Mutational analysis of a minibinder designed against Arabidopsis protein N-terminal glutamine amidohydrolase

The starting design is a 66-residue helical minibinder that lays its second helix across a loop-rich surface of the target, protein N-terminal glutamine amidohydrolase from Arabidopsis thaliana. All structures and binding outcomes described here come from computation, and none has been measured.

Target sequence: SGVTSEPIAMDATRFQHTPYYCEENVYLLCKTLCENGVAEATCSDLFVVFISNEKKQVPLWHQKASTRADGVVLWDYHVICVQRKKESDSEPLVWDLDSTLPFPSPLASYVTETIQPSFQLFAEYQRFFRIVHAPLFFKHFASDRRHMKEPDGSWTAQPPPYEPIVAQDGILHNLSEYIAMSGADTLSSLDPETVTAAISQKLGVVVSHTQLQDLFTKLP

Starting design: MSPEEIELIRQKAVVEEKAKGARARQAAADTPAIQDELDELALEYGYIDLRYQPAAERNLRRKLGL

Modelled complex:
Amino acid sequence: SGVTSEPIAMDATRFQHTPYYCEENVYLLCKTLCENGVAEATCSDLFVVFISNEKKQVPLWHQKASTRADGVVLWDYHVICVQRKKESDSEPLVWDLDSTLPFPSPLASYVTETIQPSFQLFAEYQRFFRIVHAPLFFKHFASDRRHMKEPDGSWTAQPPPYEPIVAQDGILHNLSEYIAMSGADTLSSLDPETVTAAISQKLGVVVSHTQLQDLFTKLP
Amino acid sequence: MSPEEIELIRQKAVVEEKAKGARARQAAADTPAIQDELDELALEYGYIDLRYQPAAERNLRRKLGL
Repeated sequence: SGVTSEPIAMDATRFQHTPYYCEENVYLLCKTLCENGVAEATCSDLFVVFISNEKKQVPLWHQKASTRADGVVLWDYHVICVQRKKESDSEPLVWDLDSTLPFPSPLASYVTETIQPSFQLFAEYQRFFRIVHAPLFFKHFASDRRHMKEPDGSWTAQPPPYEPIVAQDGILHNLSEYIAMSGADTLSSLDPETVTAAISQKLGVVVSHTQLQDLFTKLP
Repeated sequence: MSPEEIELIRQKAVVEEKAKGARARQAAADTPAIQDELDELALEYGYIDLRYQPAAERNLRRKLGL
């Protein structure tokens, strides 16, 4: 593996994890990484990545939830944390609580193994990625558990044991803004000025599966 | 192309035609069963493609350092 030249793998089971509430899990994951000194105290080296498409059918491999030998799940959306240390040439690290890969994993390995860009997909299944700077995510994100309620009032899956997350400005229920994305939303260019302007915004930057690694080389 | 490559291209075309039909039925009445069918066809398509190009896959993995 890469243990001696990479960060030591951590035990993902030590982190708060409510199945199917990926965005809330990642919100808390990022906070914990910063509190524990694994990430910068300001969380400036952390990015929250939403993975989805218009069809809400995104195949990702090496997923714990898979019942298949190949480890694939078709998520409606998925959320992960990417750590990129600005002052280091080390590769960005992916923290995916639902992955069977090492926790964390180098971004290149995660792309190859979980995203699998060489796997030919019908266009409507192609994945898009919204990258949001963690400090802005903490400021603006408000959880939305309403899509997990059945018509009879029961929960599709039990919610986390804590109160829903409310944005610092008091906004409620904005999850849908983060998960809504399509090819039309992707940046036309990854020049550093364009990337810097986009990542400074609440909803961050949207890229395709072919732009993902290069995007992290262009962040300020 | 080899006979094997021609056969794999034919297999992909069959999956594409089944997907076209499933999409048409979904447009008329979108159900979980039709979505499951499309999902399985999408996965089948990619696995057929991988069997077609094993040398290309090895070269890509080598270039990525994997």

Along the binder's second helix, Asp39 meets target Leu74 and Tyr125, Ala42 lies against target Phe122 and Tyr125, and Tyr47 hydrogen-bonds to target Trp61 and Asp70. From the first helix, Ala19 touches target Phe122 and Arg23 forms a salt bridge with target Glu124. Each candidate is made from, and compared with, the working design, meaning the best design up to that point. Mutations are always in the binder and carry forward only where stated.

(1) The first candidate combines A19Y, A42L, Y45H and Y47W. The original Ala19, Ala42 and Tyr45 all touch target Phe122, while Tyr47 bonds to target Trp61 and Asp70. Predicted affinity falls sharply. No reliable bound arrangement emerges, so new contacts cannot be assigned. Crowding around Phe122 and loss of the Tyr47 hydroxyl are plausible causes, but their effects cannot be separated.

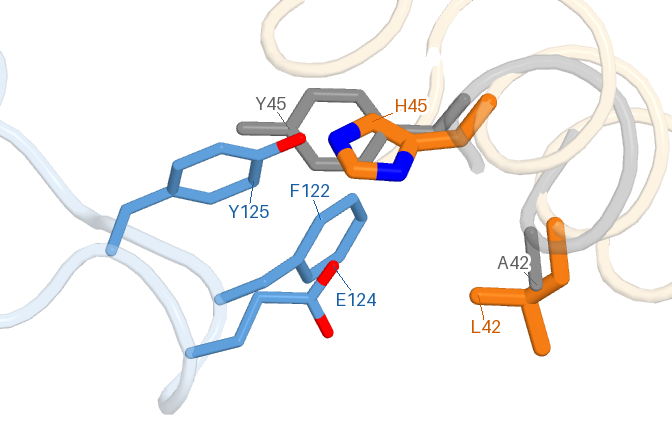
Y45H and A42L near target Phe122, Glu124 and Tyr125, with the old binder laid onto the new pose; old side chains are gray, new ones orange and target residues blue. In every panel, a dashed line is a polar contact in that particular model; only those that persist from model to model count as bonds in the text.

(2) A42M lengthens the small second-helix side chain that rests against target Phe122 and Tyr125. This candidate is probably a poorer predicted binder. Methionine keeps both neighbours and also reaches target Pro59 and Leu121, but binder Asp39 no longer packs against Tyr125. The added nonpolar bulk may disturb nearby packing by more than it contributes.

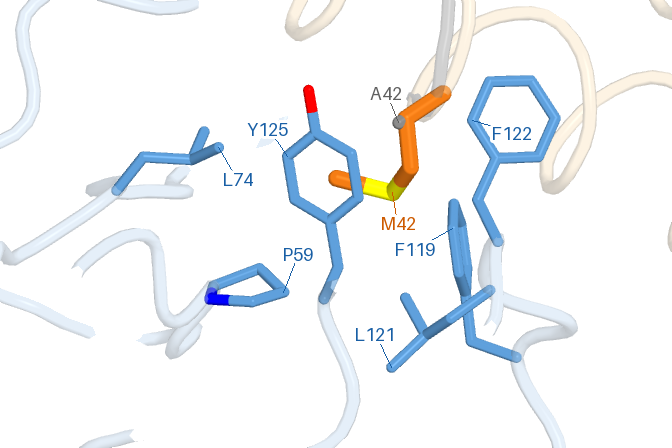
A42M among target Pro59, Leu74, Phe119, Leu121, Phe122 and Tyr125.

(3) Y45F removes the hydroxyl from a second-helix ring lying against target Gln120 and Phe122. Computed binding is essentially unchanged. Phenylalanine retains both contacts, suggesting that the hydroxyl adds little. Elsewhere, binder Gln26 gains a hydrogen bond to target Lys55, while binder Lys12 loses its bond to Gln120.

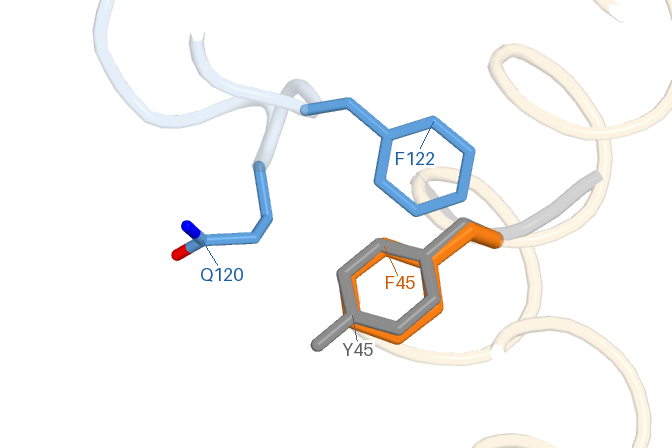
Y45F beside target Gln120 and Phe122.

(4) D39W replaces the second-helix aspartate that touches target Leu74 and Tyr125 and hydrogen-bonds to the latter. The candidate is expected to be a stronger binder and becomes the working design. Tryptophan spreads across target Pro59, Val72, Leu74 and Tyr125, preserving the backbone hydrogen bond to Tyr125 while giving up the side-chain bond. Hydrogen bonds from binder Lys12 to target Gln120 and from binder Gln35 to Tyr125 also disappear. This largely nonpolar patch probably suits a broad aromatic ring better than a carboxylate, which is costly to withdraw from water.

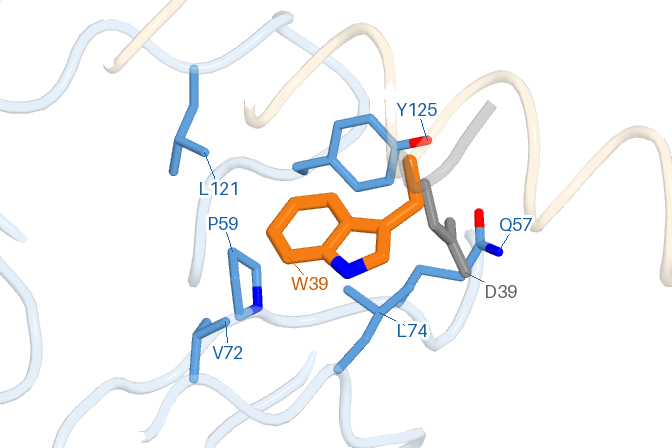
D39W with target Gln57, Pro59, Val72, Leu74, Leu121 and Tyr125.

(5) W39K puts a flexible, positively charged side chain in place of the ring covering target Pro59, Val72, Leu74 and Tyr125. Computed binding goes down steeply. The binder can no longer be placed with confidence. The likely explanation is that lysine removes the aromatic cover and brings a charge to a hydrophobic surface.

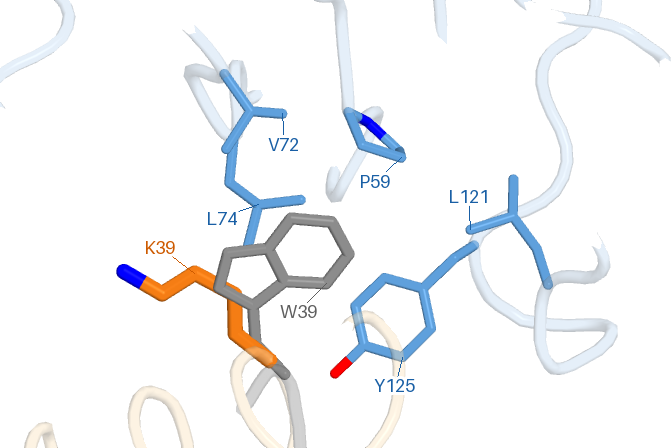
W39K with target Pro59, Val72, Leu74, Leu121 and Tyr125.

(6) W39F, A42S, Y45L and G46Q alter the second helix together. Beforehand, Trp39 covers the patch around target Leu74, Ala42 and Tyr45 touch target Phe122, and Gly46 only grazes target Phe119 and Gln120. Predicted affinity holds level. Phe39 keeps the partners of tryptophan, and Leu45 retains Phe122 but not Gln120. Ser42 and Gln46 hydrogen-bond to the target backbone at Phe122 and Gln120, respectively, while binder Tyr47 loses its bond to target Trp61. Gains and losses may cancel.

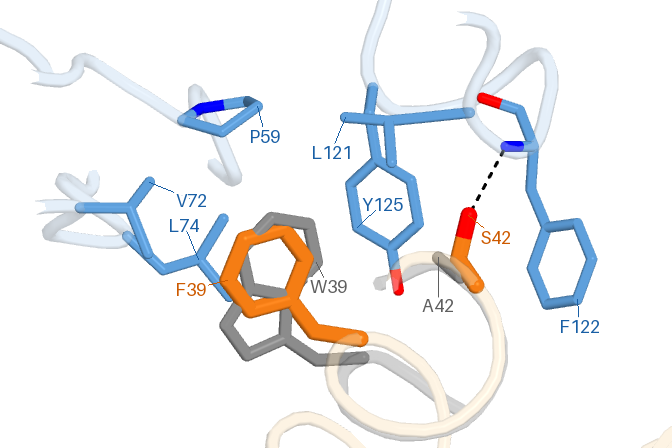
W39F and A42S among target Pro59, Val72, Leu74, Leu121, Phe122 and Tyr125.

(7) A42N introduces an amide where the alanine methyl group meets target Phe122 and Tyr125. Predicted affinity rises, and the mutation joins D39W in the working design. Asparagine hydrogen-bonds to the backbone of target Gln120 and Phe122 while fitting against Leu121, Phe122 and Tyr125. Loops often leave backbone groups free to bond, and a short amide appears to satisfy them here without sacrificing packing.

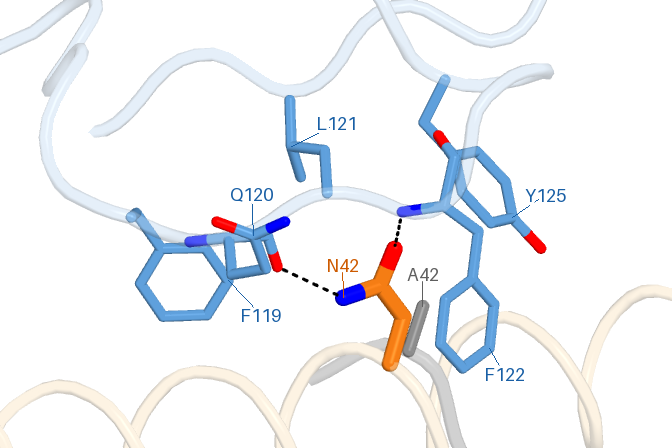
A42N beside target Phe119, Gln120, Leu121, Phe122 and Tyr125.

(8) A19V enlarges the first-helix residue that touches target Phe122. In silico, the candidate performs on a par with the working design. Valine meets the same ring. Binder Lys63 gains a salt bridge to target Glu113, while binder Tyr45 and Asp49 lose contact with target Gln120. The branched side chain seems to fit without adding a benefit of its own.

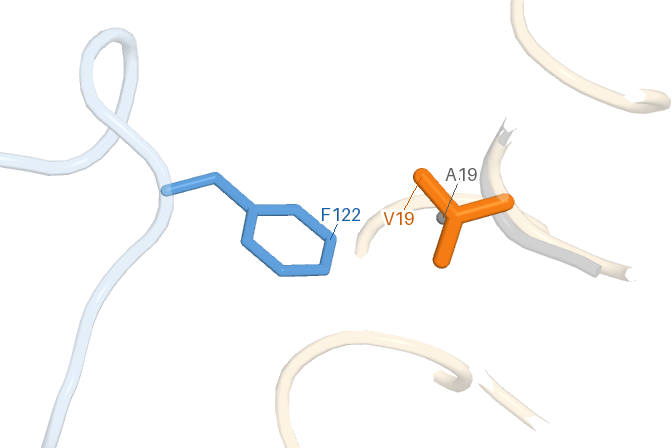
A19V next to target Phe122.

(9) Y45F is now made with Trp39 and Asn42 present, a setting in which Tyr45 touches only target Gln120. There is no appreciable change in predicted affinity. Phenylalanine adds a contact with target Phe122, while binder Asp49 parts from Gln120. The hydroxyl again appears dispensable.

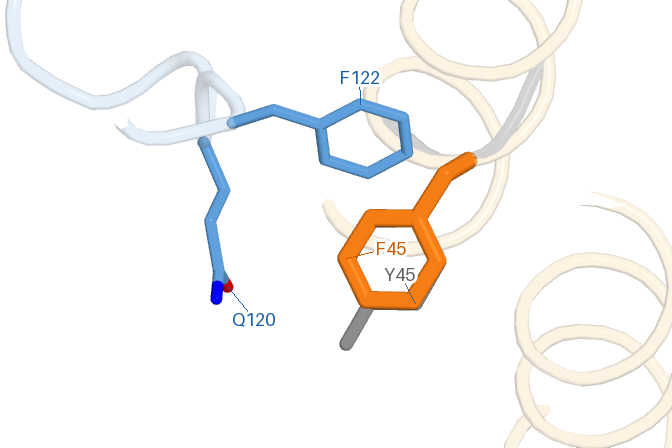
Y45F with target Gln120 and Phe122.

(10) R23L substitutes a nonpolar side chain for the first-helix arginine that pairs with target Glu124. Computed binding stays roughly where it was. Leucine hardly reaches Glu124, but binder Gln26 now hydrogen-bonds to it, and binder Asp30 forms a salt bridge with target Lys55. These contacts may compensate, or the original pair may contribute little.

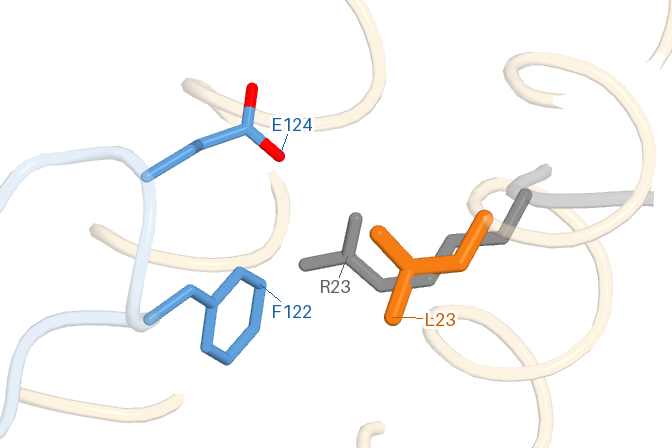
R23L near target Phe122 and Glu124.

(11) K12M, A19V and A22V in the first helix accompany D36E in the second. Of the original residues, only Ala19 consistently touches the target, at Phe122. The candidate is a slightly better predicted binder, and all four mutations enter the working design. Val19 still meets Phe122, and the other new side chains make no lasting target contact. Binder Leu38, however, now settles against target Phe122 and Tyr125. A subtle adjustment of the helices may underlie the gain, but no single mutation can be credited, and A19V alone makes no evident difference.

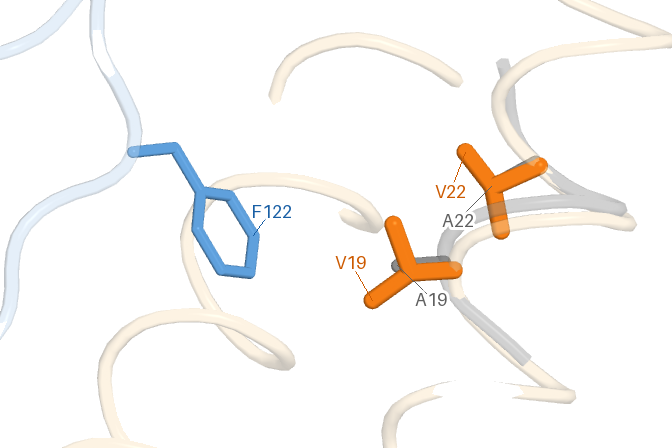
A19V and A22V with target Phe122.

(12) I34V shortens a second-helix residue that has no persistent partner on the target. Predicted affinity scarcely moves. Valine likewise stays out of the interface, which probably explains the result, although binder Tyr45 loses its contact with target Gln120.

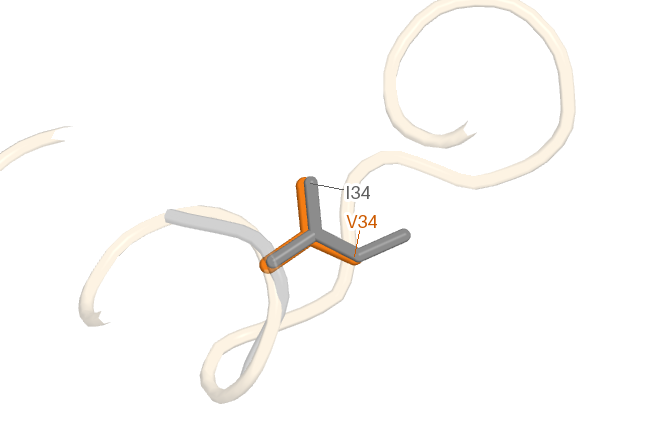
I34V, with no target residue close enough to be drawn.

(13) W39E, L41K, N42L and L50I all fall in the second helix. In the working design, Trp39 covers target Pro59, Leu74, Leu121 and Tyr125, and Asn42 bonds to the target loop backbone. Leu41 brushes target Phe122, and Leu50 rests against target Ser118 and Phe119. The candidate underperforms severely in silico. Its placement is too uncertain for contacts to be read. A charge at the nonpolar patch and removal of the amide at position 42 are both likely contributors, though neither is isolated here.

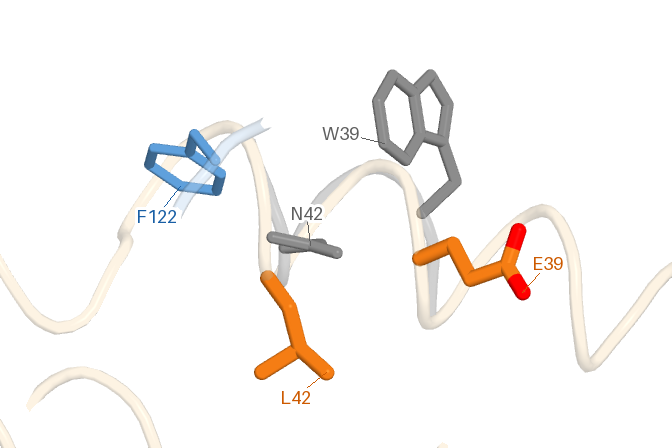
N42L and W39E with target Phe122, the old binder laid onto the new pose.

(14) N42I exchanges the amide bonded to the backbone of target Gln120 and Phe122 for a branched hydrocarbon. The result is expected to be a weaker binder. Isoleucine still touches target Phe122 and Tyr125 but loses the hydrogen bonds and the contact with Leu121. Binder Val19 and Leu38 also come away from Phe122. Since isoleucine is only moderately larger, the missing polar group is a likely cause, with branching perhaps adding to the cost.

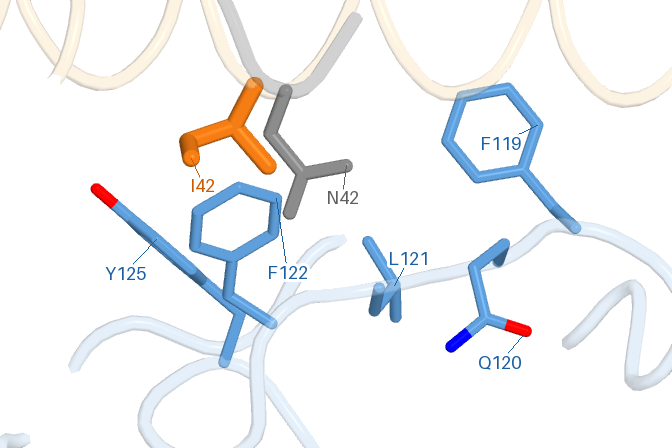
N42I beside target Phe119, Gln120, Leu121, Phe122 and Tyr125.

(15) K63Q neutralizes a lysine near the end of the second helix that does not stably engage the target in the working design. The two designs are comparable predicted binders. Glutamine finds no regular partner either, and binder Tyr45 slips from target Gln120. The charge at this position seems to matter little.

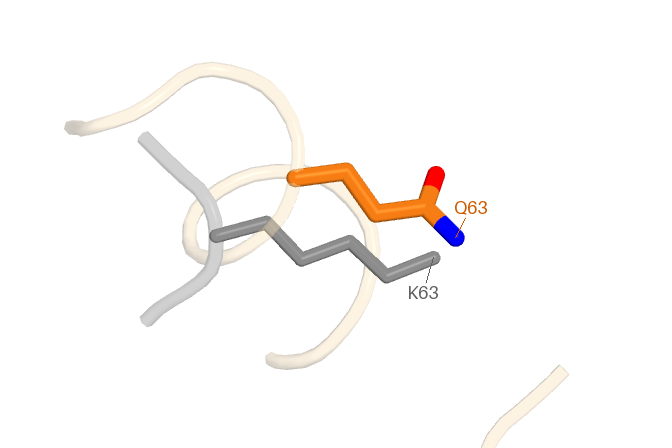
K63Q, with no target residue near enough to appear.

(16) This candidate carries M1L, N42Q, Y45F and I48L. Met1 at the amino terminus and Ile48 in the second helix lack sustained target contacts, whereas Asn42 bonds to the backbone of target Gln120 and Phe122, and Tyr45 touches Gln120. Computed binding is little altered. Gln42 reproduces the hydrogen bonds and packing of asparagine, and Phe45 adds a contact with Phe122. Leu1 and Leu48 remain outside the interface, and binder Trp39 loses touch with target Leu121. The result suggests that keeping an amide at position 42 matters more than its exact reach.

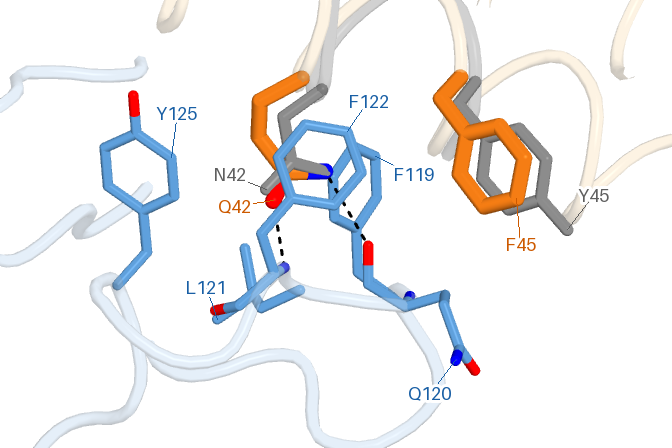
N42Q and Y45F with target Phe119, Gln120, Leu121, Phe122 and Tyr125.

(17) G46F adds an aromatic ring where the second helix passes target Phe119 and Gln120 with only marginal contact. Predicted affinity falls by a wide margin. The ring does meet Phe119, but binder Leu43 loses target Val72, binder Tyr45 loses Gln120, and binder Tyr47 no longer bonds to target Trp61. Binder Arg61 gains a hydrogen bond to Gln120. A rigid, bulky ring probably shifts the helix out of position. Flexible glutamine is accommodated in candidate 6, which also loses the Trp61 bond, so that loss alone is unlikely to explain the drop.

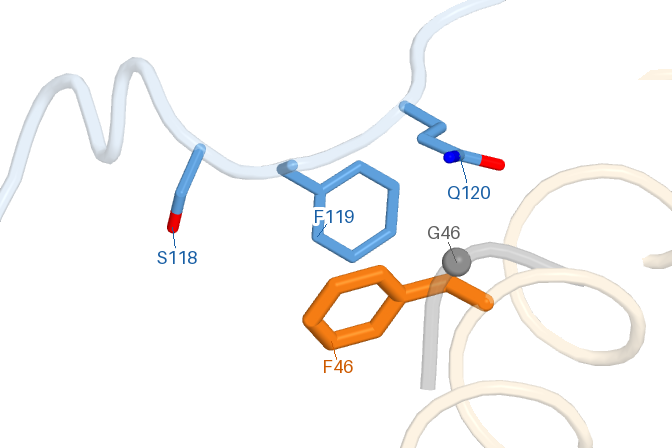
G46F next to target Ser118, Phe119 and Gln120.

(18) V19A, A29G, W39F and N42L are made together. Val19 touches target Phe122, Ala29 sits in the loop between the helices without a regular target contact, Trp39 covers the nonpolar patch, and Asn42 bonds to the target backbone. The candidate is a much poorer predicted binder. Ala19 retains Phe122, Gly29 stays uninvolved, and Phe39 lies against target Pro59, Val72, Leu74 and Tyr125. Leu42 keeps the packing partners of asparagine but none of its hydrogen bonds. That loss is a likely contributor, in line with N42I, although the smaller ring and a more flexible loop may share responsibility.

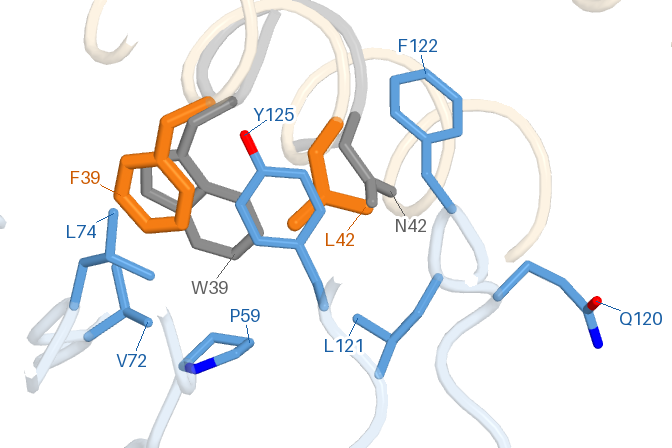
W39F and N42L among target Pro59, Val72, Leu74, Gln120, Leu121, Phe122 and Tyr125.

The best design overall is candidate 11, which carries K12M, A19V, A22V, D36E, D39W and A42N. It is expected to be a far stronger binder than the starting design, and its interface is modelled with confidence.

Final design: MSPEEIELIRQMAVVEEKVKGVRARQAAADTPAIQEELWELNLEYGYIDLRYQPAAERNLRRKLGL

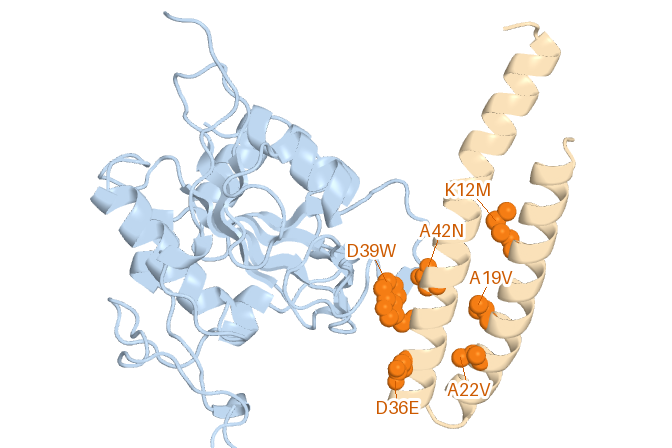
The whole final complex, with the target pale blue, the binder pale orange and side chains that differ from the start shown as orange spheres.

Against this target, the predictions favor a helix that combines nonpolar cover with hydrogen bonds to the loop backbone, chiefly through binder positions 39 and 42. Position 39 does best with a large aromatic side chain over target Pro59, Leu74, Leu121 and Tyr125. Tryptophan has direct support, while phenylalanine makes similar contacts but appears only in combinations. Position 42 favors an amide that bonds to the backbone of target Gln120 and Phe122, with asparagine supported directly and glutamine a plausible alternative.

Around this core, binder Val19 and Leu38 provide nonpolar contact with target Phe122, Leu43 with target Val72, and Leu50 with target Ser118 and Phe119. Binder Tyr47 bonds to target Trp61 and Asp70, and binder Glu40 pairs with target Arg68, though neither is tested alone. The binder's Arg23 salt bridge and Tyr45 hydroxyl can each be given up at little computed cost. The predictions disfavor charged residues at position 39, nonpolar side chains larger than alanine at position 42, and a bulky ring at position 46, even where such mutations create new contacts.